# Reviewing a minibinder against a DUF2239 domain-containing protein

A histidine on one of the target's helices stood out in the starting complex, where leucines from the binder lay against it and a glutamate hydrogen-bonded to it. The target was a DUF2239 domain-containing protein from Pseudomonadota, and the binder was a 67-residue helical minibinder.

Target sequence: MTDATNSSSHRTVLTQAPQESEDRTVRRRGRPKLGVISREVTLLPRHWEWLAAQPGGASVALRKLVESARLSNTDRDSRRKAQERAYHFMLALGGDLPGYEEATRALFADDAEALKTHIAGWPNDVRTHALKLATDA

Starting binder: MELSRAEFEREMEKAVKNNPGDRELDRLYEVYLELYEEHEAGQPEVPEALFRRIRRRFFRVLRRLNQ

Modelled complex:
Amino acid sequence: MTDATNSSSHRTVLTQAPQESEDRTVRRRGRPKLGVISREVTLLPRHWEWLAAQPGGASVALRKLVESARLSNTDRDSRRKAQERAYHFMLALGGDLPGYEEATRALFADDAEALKTHIAGWPNDVRTHALKLATDA
Amino acid sequence: MELSRAEFEREMEKAVKNNPGDRELDRLYEVYLELYEEHEAGQPEVPEALFRRIRRRFFRVLRRLNQ
Repeated sequence: MTDATNSSSHRTVLTQAPQESEDRTVRRRGRPKLGVISREVTLLPRHWEWLAAQPGGASVALRKLVESARLSNTDRDSRRKAQERAYHFMLALGGDLPGYEEATRALFADDAEALKTHIAGWPNDVRTHALKLATDA
Repeated sequence: MELSRAEFEREMEKAVKNNPGDRELDRLYEVYLELYEEHEAGQPEVPEALFRRIRRRFFRVLRRLNQ
């Protein structure tokens, strides 16, 4: 949220006391605020405690976490997660195959060509899936 | 005789619950869940051979645990 100054959240931003100042003579559950919708969510007690302690309270923190996760699809964190998924797969189904240690080194070095080379002799189903996971596809 | 998918999942879940901390079993279960999630997402077909490999390794792990 920006407040480009004039408009609506941090630092700047936007914020004001919530004023559902429209009169509630209508007696409904109130109107949704612009851009947000309420939903009931169940989390563990320790998650709620952590969220409530964050700046802005649980709702703001959760919205920021979700937006950050939504936007950080293809960065270093995505690549590291892909490497970890590929590693766990290779260890579970290819850990006894020739070249495994060299392949894991190539995987964590982000060297897809070396990885292909070291697992070229693996069973086709294992090899193909390991490469799929390693390339984040 | 081959277990159905639902029966196999129940056996894996039971084994994980009954053997907390076994790394090979936990790793195999995590890989199964990820593989099945990809299968359910639908686009690239996950080969059936991978699920057969997981079943084979699972029963090998069970033999070790039943020592």

Every structure and every effect on binding described here was computed, and none was measured.

That histidine was H129. The binder's helix 2 ran past it and the target's R85, H88, F89, L91 and A92, while helix 3 also reached L93, D96, P123, D125 and V126. Each trial was built on, and compared with, the best design so far, called the template.

## Trial 1: E30M

E30M was classed as a predicted gain in affinity. The glutamate on binder helix 2 had no steady partner, whereas methionine rested against the target's H88. A flexible, nonpolar side chain suits a histidine ring, though shedding the negative charge could also have helped. The change entered the template.

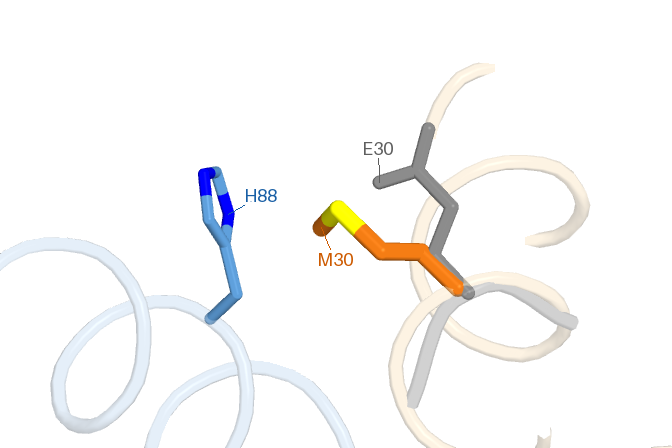
E30M beside the target's H88, with the old side chain gray, the new one orange and the target residue blue. Only one of the repeated predictions is pictured each time, with dashes for its possible hydrogen bonds; the text goes by what most predictions agree on, which may be fewer bonds.

## Trial 2: R27W

The prediction marked R27W as strongly affinity-reducing. Arginine on binder helix 2 had hydrogen-bonded to the target's H88 and touched H88, L91 and A92. Tryptophan lost the hydrogen bond and the A92 contact, and the binder's R57 lost its salt bridge to target D96. The rigid ring may have disturbed the fit beyond its own position.

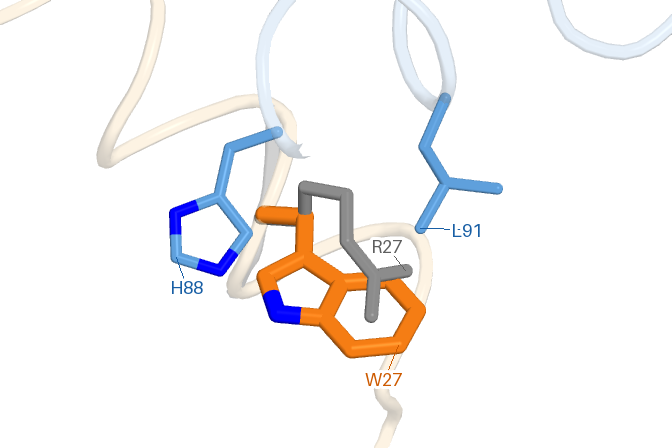
R27W with target H88 and L91, the old binder overlaid on the new pose.

## Trial 3: S4T

According to the model, S4T likely had no effect on binding. Neither residue at this binder loop position made steady contact with the target, and serine stayed.

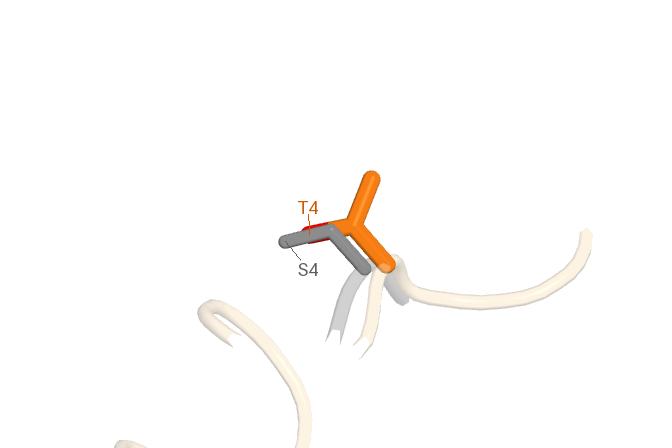
S4T, with no target residue near enough to draw.

## Trial 4: E34R

Predicted affinity improved after E34R. Glutamate on binder helix 2 had only grazed the target's R85. Arginine lay against it, bringing like charges together, while the binder's E38 lost a salt bridge to target K132. These contacts did not explain the gain, but R34 was carried forward.

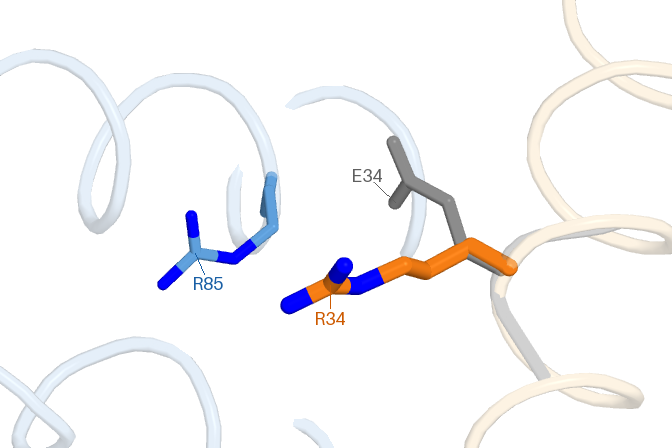
E34R beside target R85.

## Trial 5: I54V

With I54V, modelled binding was on par with the template. The smaller side chain on binder helix 3 still met the target's L93, so the extra carbon seemed dispensable. Isoleucine was retained.

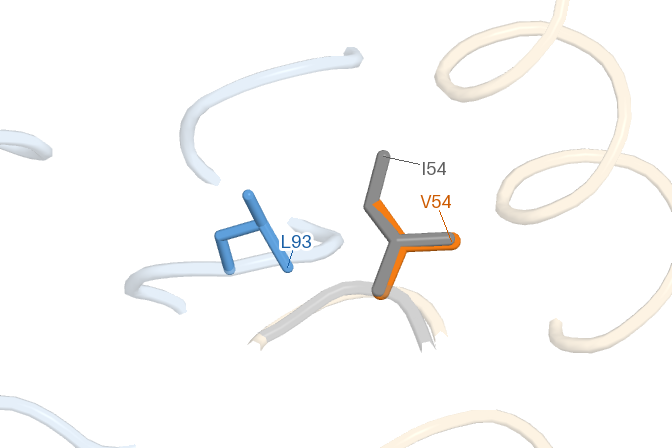
I54V beside target L93.

## Trial 6: R27E

R27E fell among the changes predicted to reduce affinity. Glutamate kept the hydrogen bond to the target's H88 and the contact with L91, but no longer reached A92. Lost reach alone need not be harmful, and the negative charge may have been the cost. The template stood.

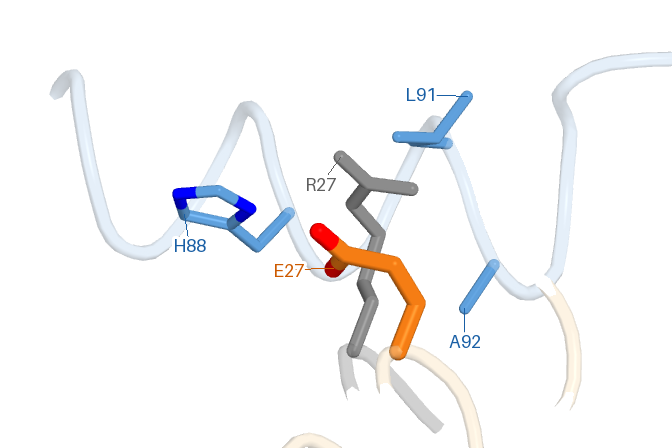
R27E with target H88, L91 and A92.

## Trial 7: R27N

The computed verdict on R27N was enhanced affinity. Asparagine also gave up the target's A92, but hydrogen-bonded to both the side chain and the backbone of H88. Its short, neutral amide probably offered a geometry that arginine, tryptophan and glutamate had not. The salt bridge from binder E38 to target K132 returned, and N27 was adopted.

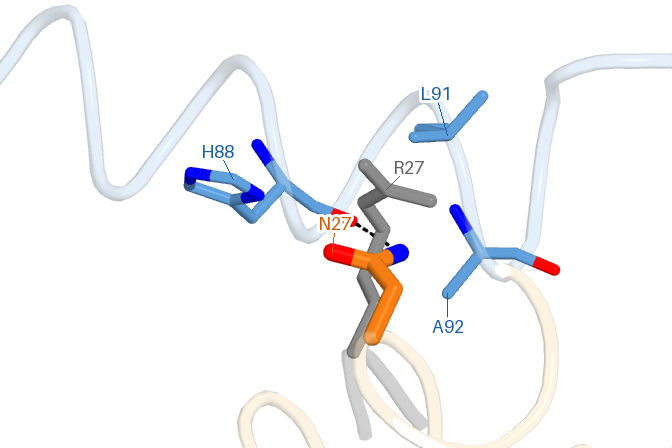
R27N with target H88, L91 and A92.

## Trial 8: Q43D+E45T+A49S

The model indicated that Q43D+E45T+A49S likely enhanced binding. Binder loop positions 43 and 45 had lacked steady partners. Now D43 formed a salt bridge with the target's K132, and T45 settled against T128, H129 and K132, hydrogen-bonding to H129. On helix 3, S49 hydrogen-bonded to target D125, which alanine had only brushed.

Nearby contacts rearranged too: binder L35 gained target F89 and binder V46 gained H129, while binder E38 and P44 let go of K132, and N27 of L91. Better polar pairing plausibly outweighed the losses, although no single change could be credited. All three were kept.

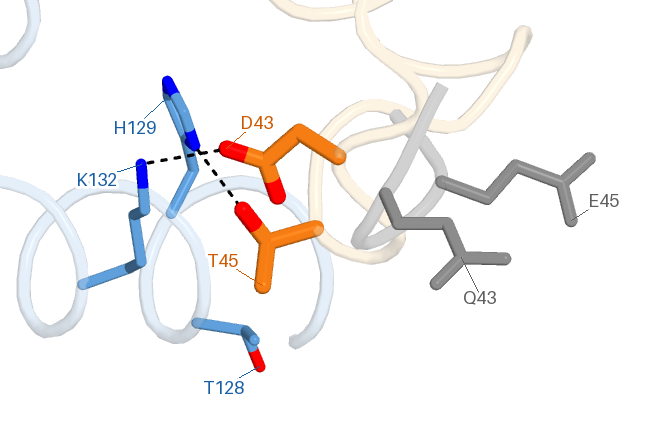
E45T and Q43D with target T128, H129 and K132, the old binder overlaid on the new pose.

## Trial 9: T45S

Expected affinity was unchanged after T45S. Serine in the binder loop lost threonine's close fit against the target's T128 and H129, but kept the H129 hydrogen bond and added one through the backbone. The effects may have cancelled, and T45 remained.

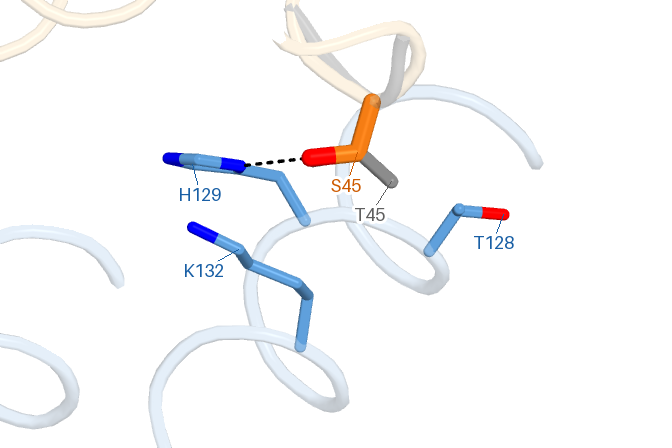
T45S with target T128, H129 and K132.

## Trial 10: R34M

The R34M binder was predicted to hold about as tightly as the template. Methionine stayed against the target's R85, removed the like-charge pairing and reached F89. This apparently better chemistry brought no clear benefit and was not adopted.

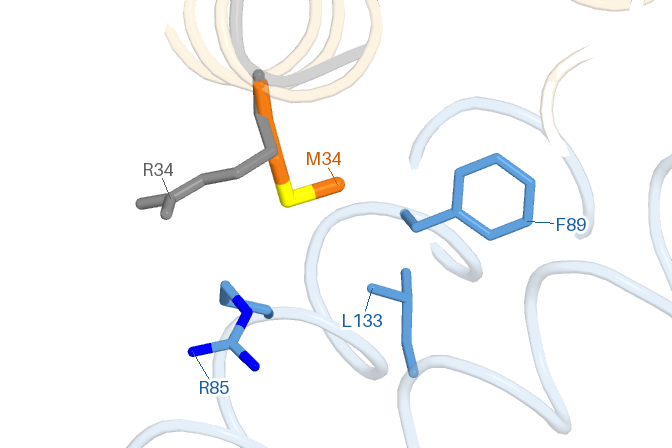
R34M with target R85, F89 and L133.

## Trial 11: I54V

On the newer template, I54V was again classed as neutral for predicted affinity. Valine preserved the contact with target L93, and the binder's R57 now touched L93 and hydrogen-bonded to its backbone. Either branched hydrophobic residue appeared adequate, and I54 stayed.

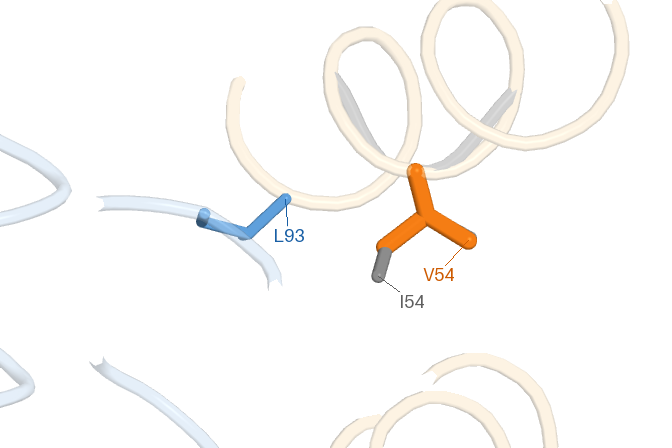
I54V next to target L93.

## Trial 12: E38L+D43I+R53E

E38L+D43I+R53E was marked by a large predicted loss of affinity. Binder position 38 lost its hydrogen bond to the target's H129, and position 43 its salt bridge to K132. On helix 3, R53 had paired with target D125 and lain across L93, P123 and V126, whereas glutamate retained only L93.

The binder shifted, and its T45 came away from target T128 and H129. Stripping out polar partners and placing an acid near D125 probably hurt, but their shares could not be separated. The set was dropped.

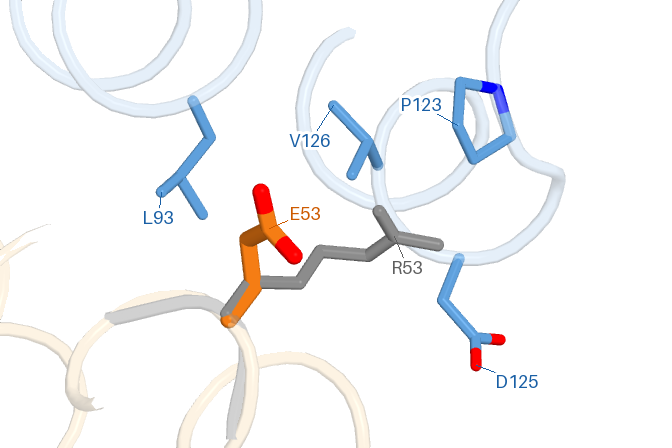
R53E with target L93, P123, D125 and V126.

## Trial 13: N27W+S49R+R57V

By the model's account, N27W+S49R+R57V likely diminished binding greatly. The binder's W27 and R49 still touched target H88 and D125, respectively, but without the former hydrogen bonds. On helix 3, V57 merely skimmed target A92 and L93, where arginine had bonded to the A92 backbone and paired with D96. The binder moved, perhaps because these directional bonds had held it in register. None of the changes was kept.

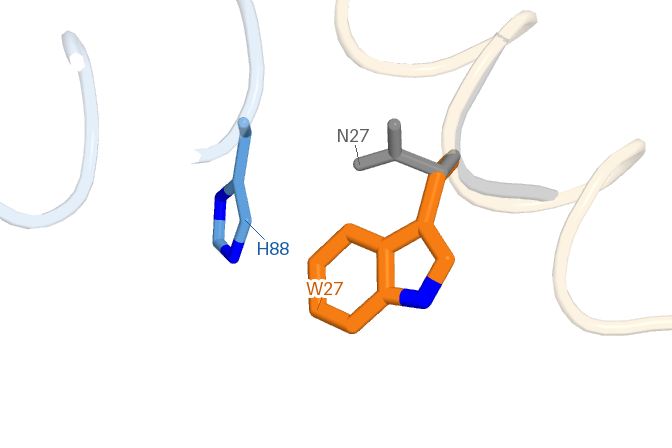
N27W with target H88, the old binder overlaid on the new pose.

## Trial 14: R34A

Computed affinity held steady after R34A, although alanine lost the target's R85 and found no other partner. Since arginine, methionine and alanine performed alike, the earlier gain at binder position 34 probably came from removing glutamate. R34 remained.

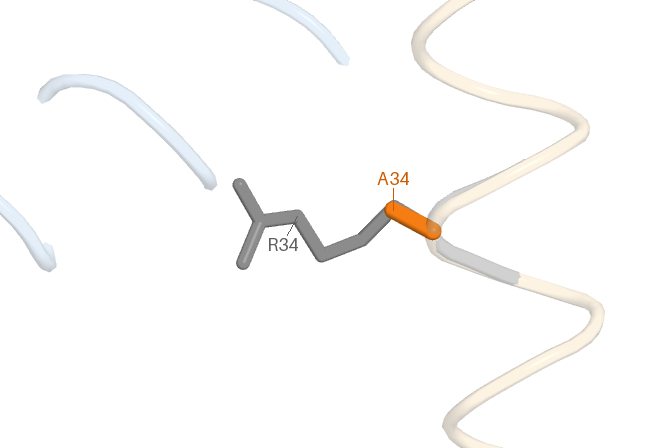
R34A, the old binder overlaid on the new pose, with no target residue near enough to draw.

## Trial 15: L35P

L35P left the binder far looser than the template in the prediction. Leucine had spanned the target's F89 and H129, and proline held neither. The pose changed, separating binder V31, R34 and E38 from their interactions with target A92, R85 and H129, respectively. Proline lacks the backbone hydrogen that a helix relies on, so it may have distorted helix 2 as well as removing hydrophobic surface. Leucine stayed.

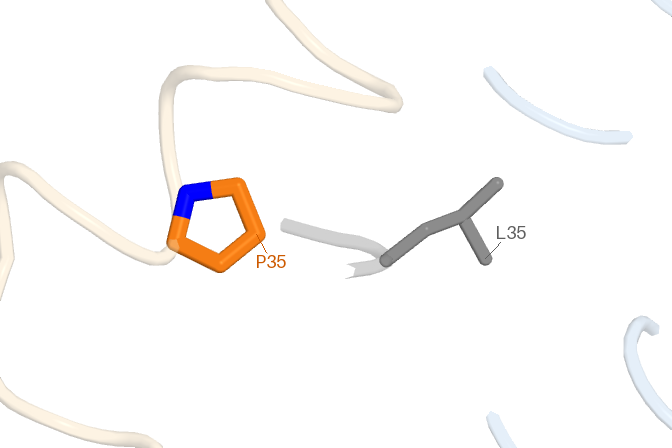
L35P, the old binder overlaid on the new pose, with no target residue close enough to show.

## Trial 16: T45D+S49R+L50K

T45D+S49R+L50K was classed as a severe loss of predicted affinity and was discarded. The binder could not be placed reliably, so its new contacts were unknown. In the template, its L50 had nestled among target F89, D125, V126 and H129, while T45 and S49 supplied hydrogen bonds. Burying lysine there could be costly, but that change was never tested alone.

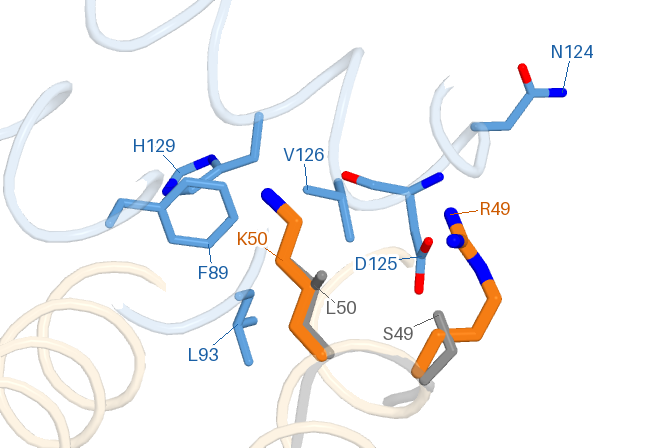
L50K and S49R, overlaid on the earlier design's pose, with target F89, L93, N124, D125, V126 and H129.

## Trial 17: M30S

The prediction labelled M30S affinity-neutral, even though serine lost methionine's contact with target H88. The earlier gain at binder position 30 may therefore have owed more to losing glutamate than to covering the ring. M30 was retained.

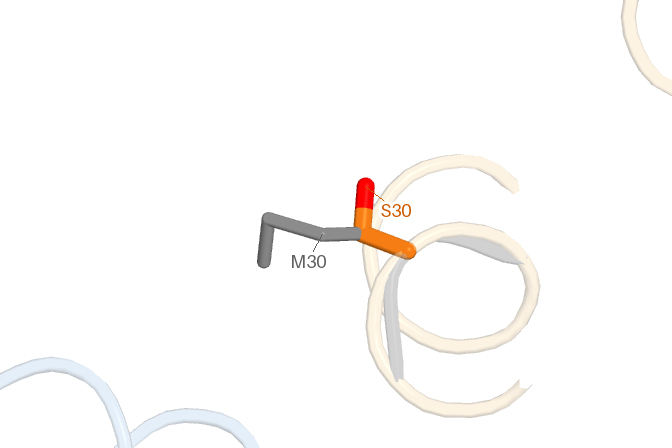
M30S, the old binder overlaid on the new pose, with no target residue within drawing range.

## Trial 18: V16F

The model suggested that V16F made no real difference to binding. Valine on binder helix 1 had no steady target contact. Phenylalanine reached the target's L44, and binder D26 gained a salt bridge with target R46. These contacts outside the main site apparently added little, and V16 stayed.

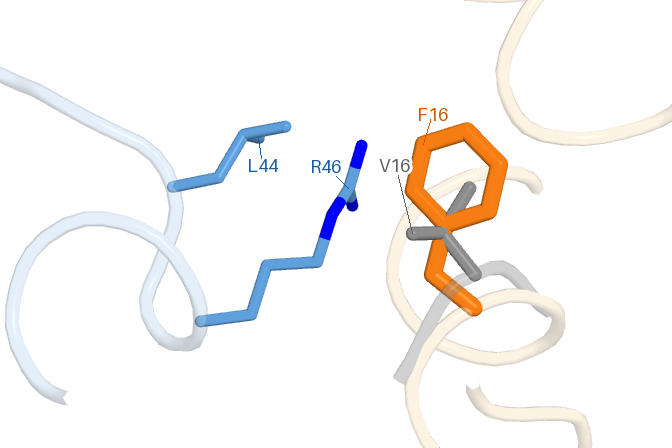
V16F with target L44 and R46, the old binder overlaid on the new pose.

## Trial 19: R60K

Predicted affinity was about the same after R60K. Arginine on binder helix 3 had formed a salt bridge with the target's D96, which lysine scarcely reached. The binder's R57 also paired with D96 and may have sufficed. The change was not kept.

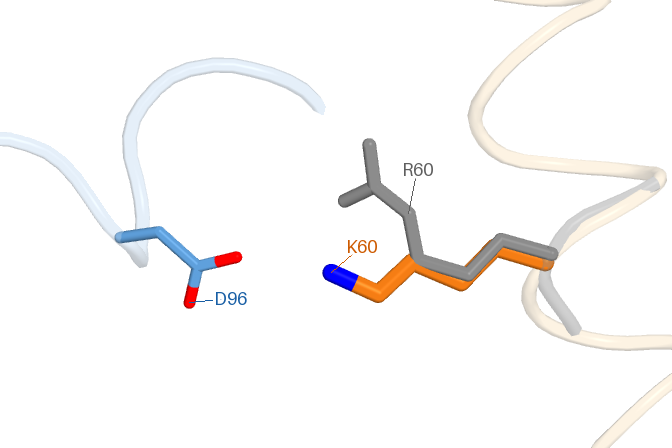
R60K beside target D96.

## The design with R27N+E30M+E34R+Q43D+E45T+A49S

The best design was the template from trial 8. Its predicted binding was far better than the starting design's, and its interface was modelled with confidence.

Final binder: MELSRAEFEREMEKAVKNNPGDRELDNLYMVYLRLYEEHEAGDPTVPESLFRRIRRRFFRVLRRLNQ

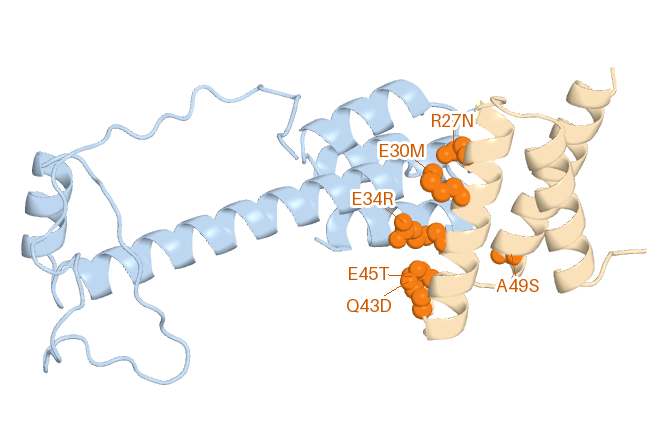
The final complex, with the target pale blue, the binder pale orange and the side chains that differ from the start as orange spheres.

## What this target wants from a binder

The predictions favored a hydrophobic centre, with binder V31, L35, L50 and I54 covering target F89, A92, L93, V126 and H129. Valine served equally well at 54.

Around that centre, they favored matched polar partners. Asparagine was the best residue tried at binder position 27, facing target H88. Binder E38 and a small hydroxyl residue at 45 engaged target H129, and binder D43 paired with K132. Binder S49 and R53 met target D125, and binder R57 met D96. Support for positions 38, 43, 49, 53 and 57 came only from combined changes.

The predictions disfavored glutamate at binder positions 27, 30 and 34, tryptophan at 27 and proline at 35. They also went strongly against combinations that removed the polar partners, including one that put a charge at 50. Positions 30 and 34 otherwise accepted both small and long side chains, and extra contact from helix 1 brought no predicted benefit.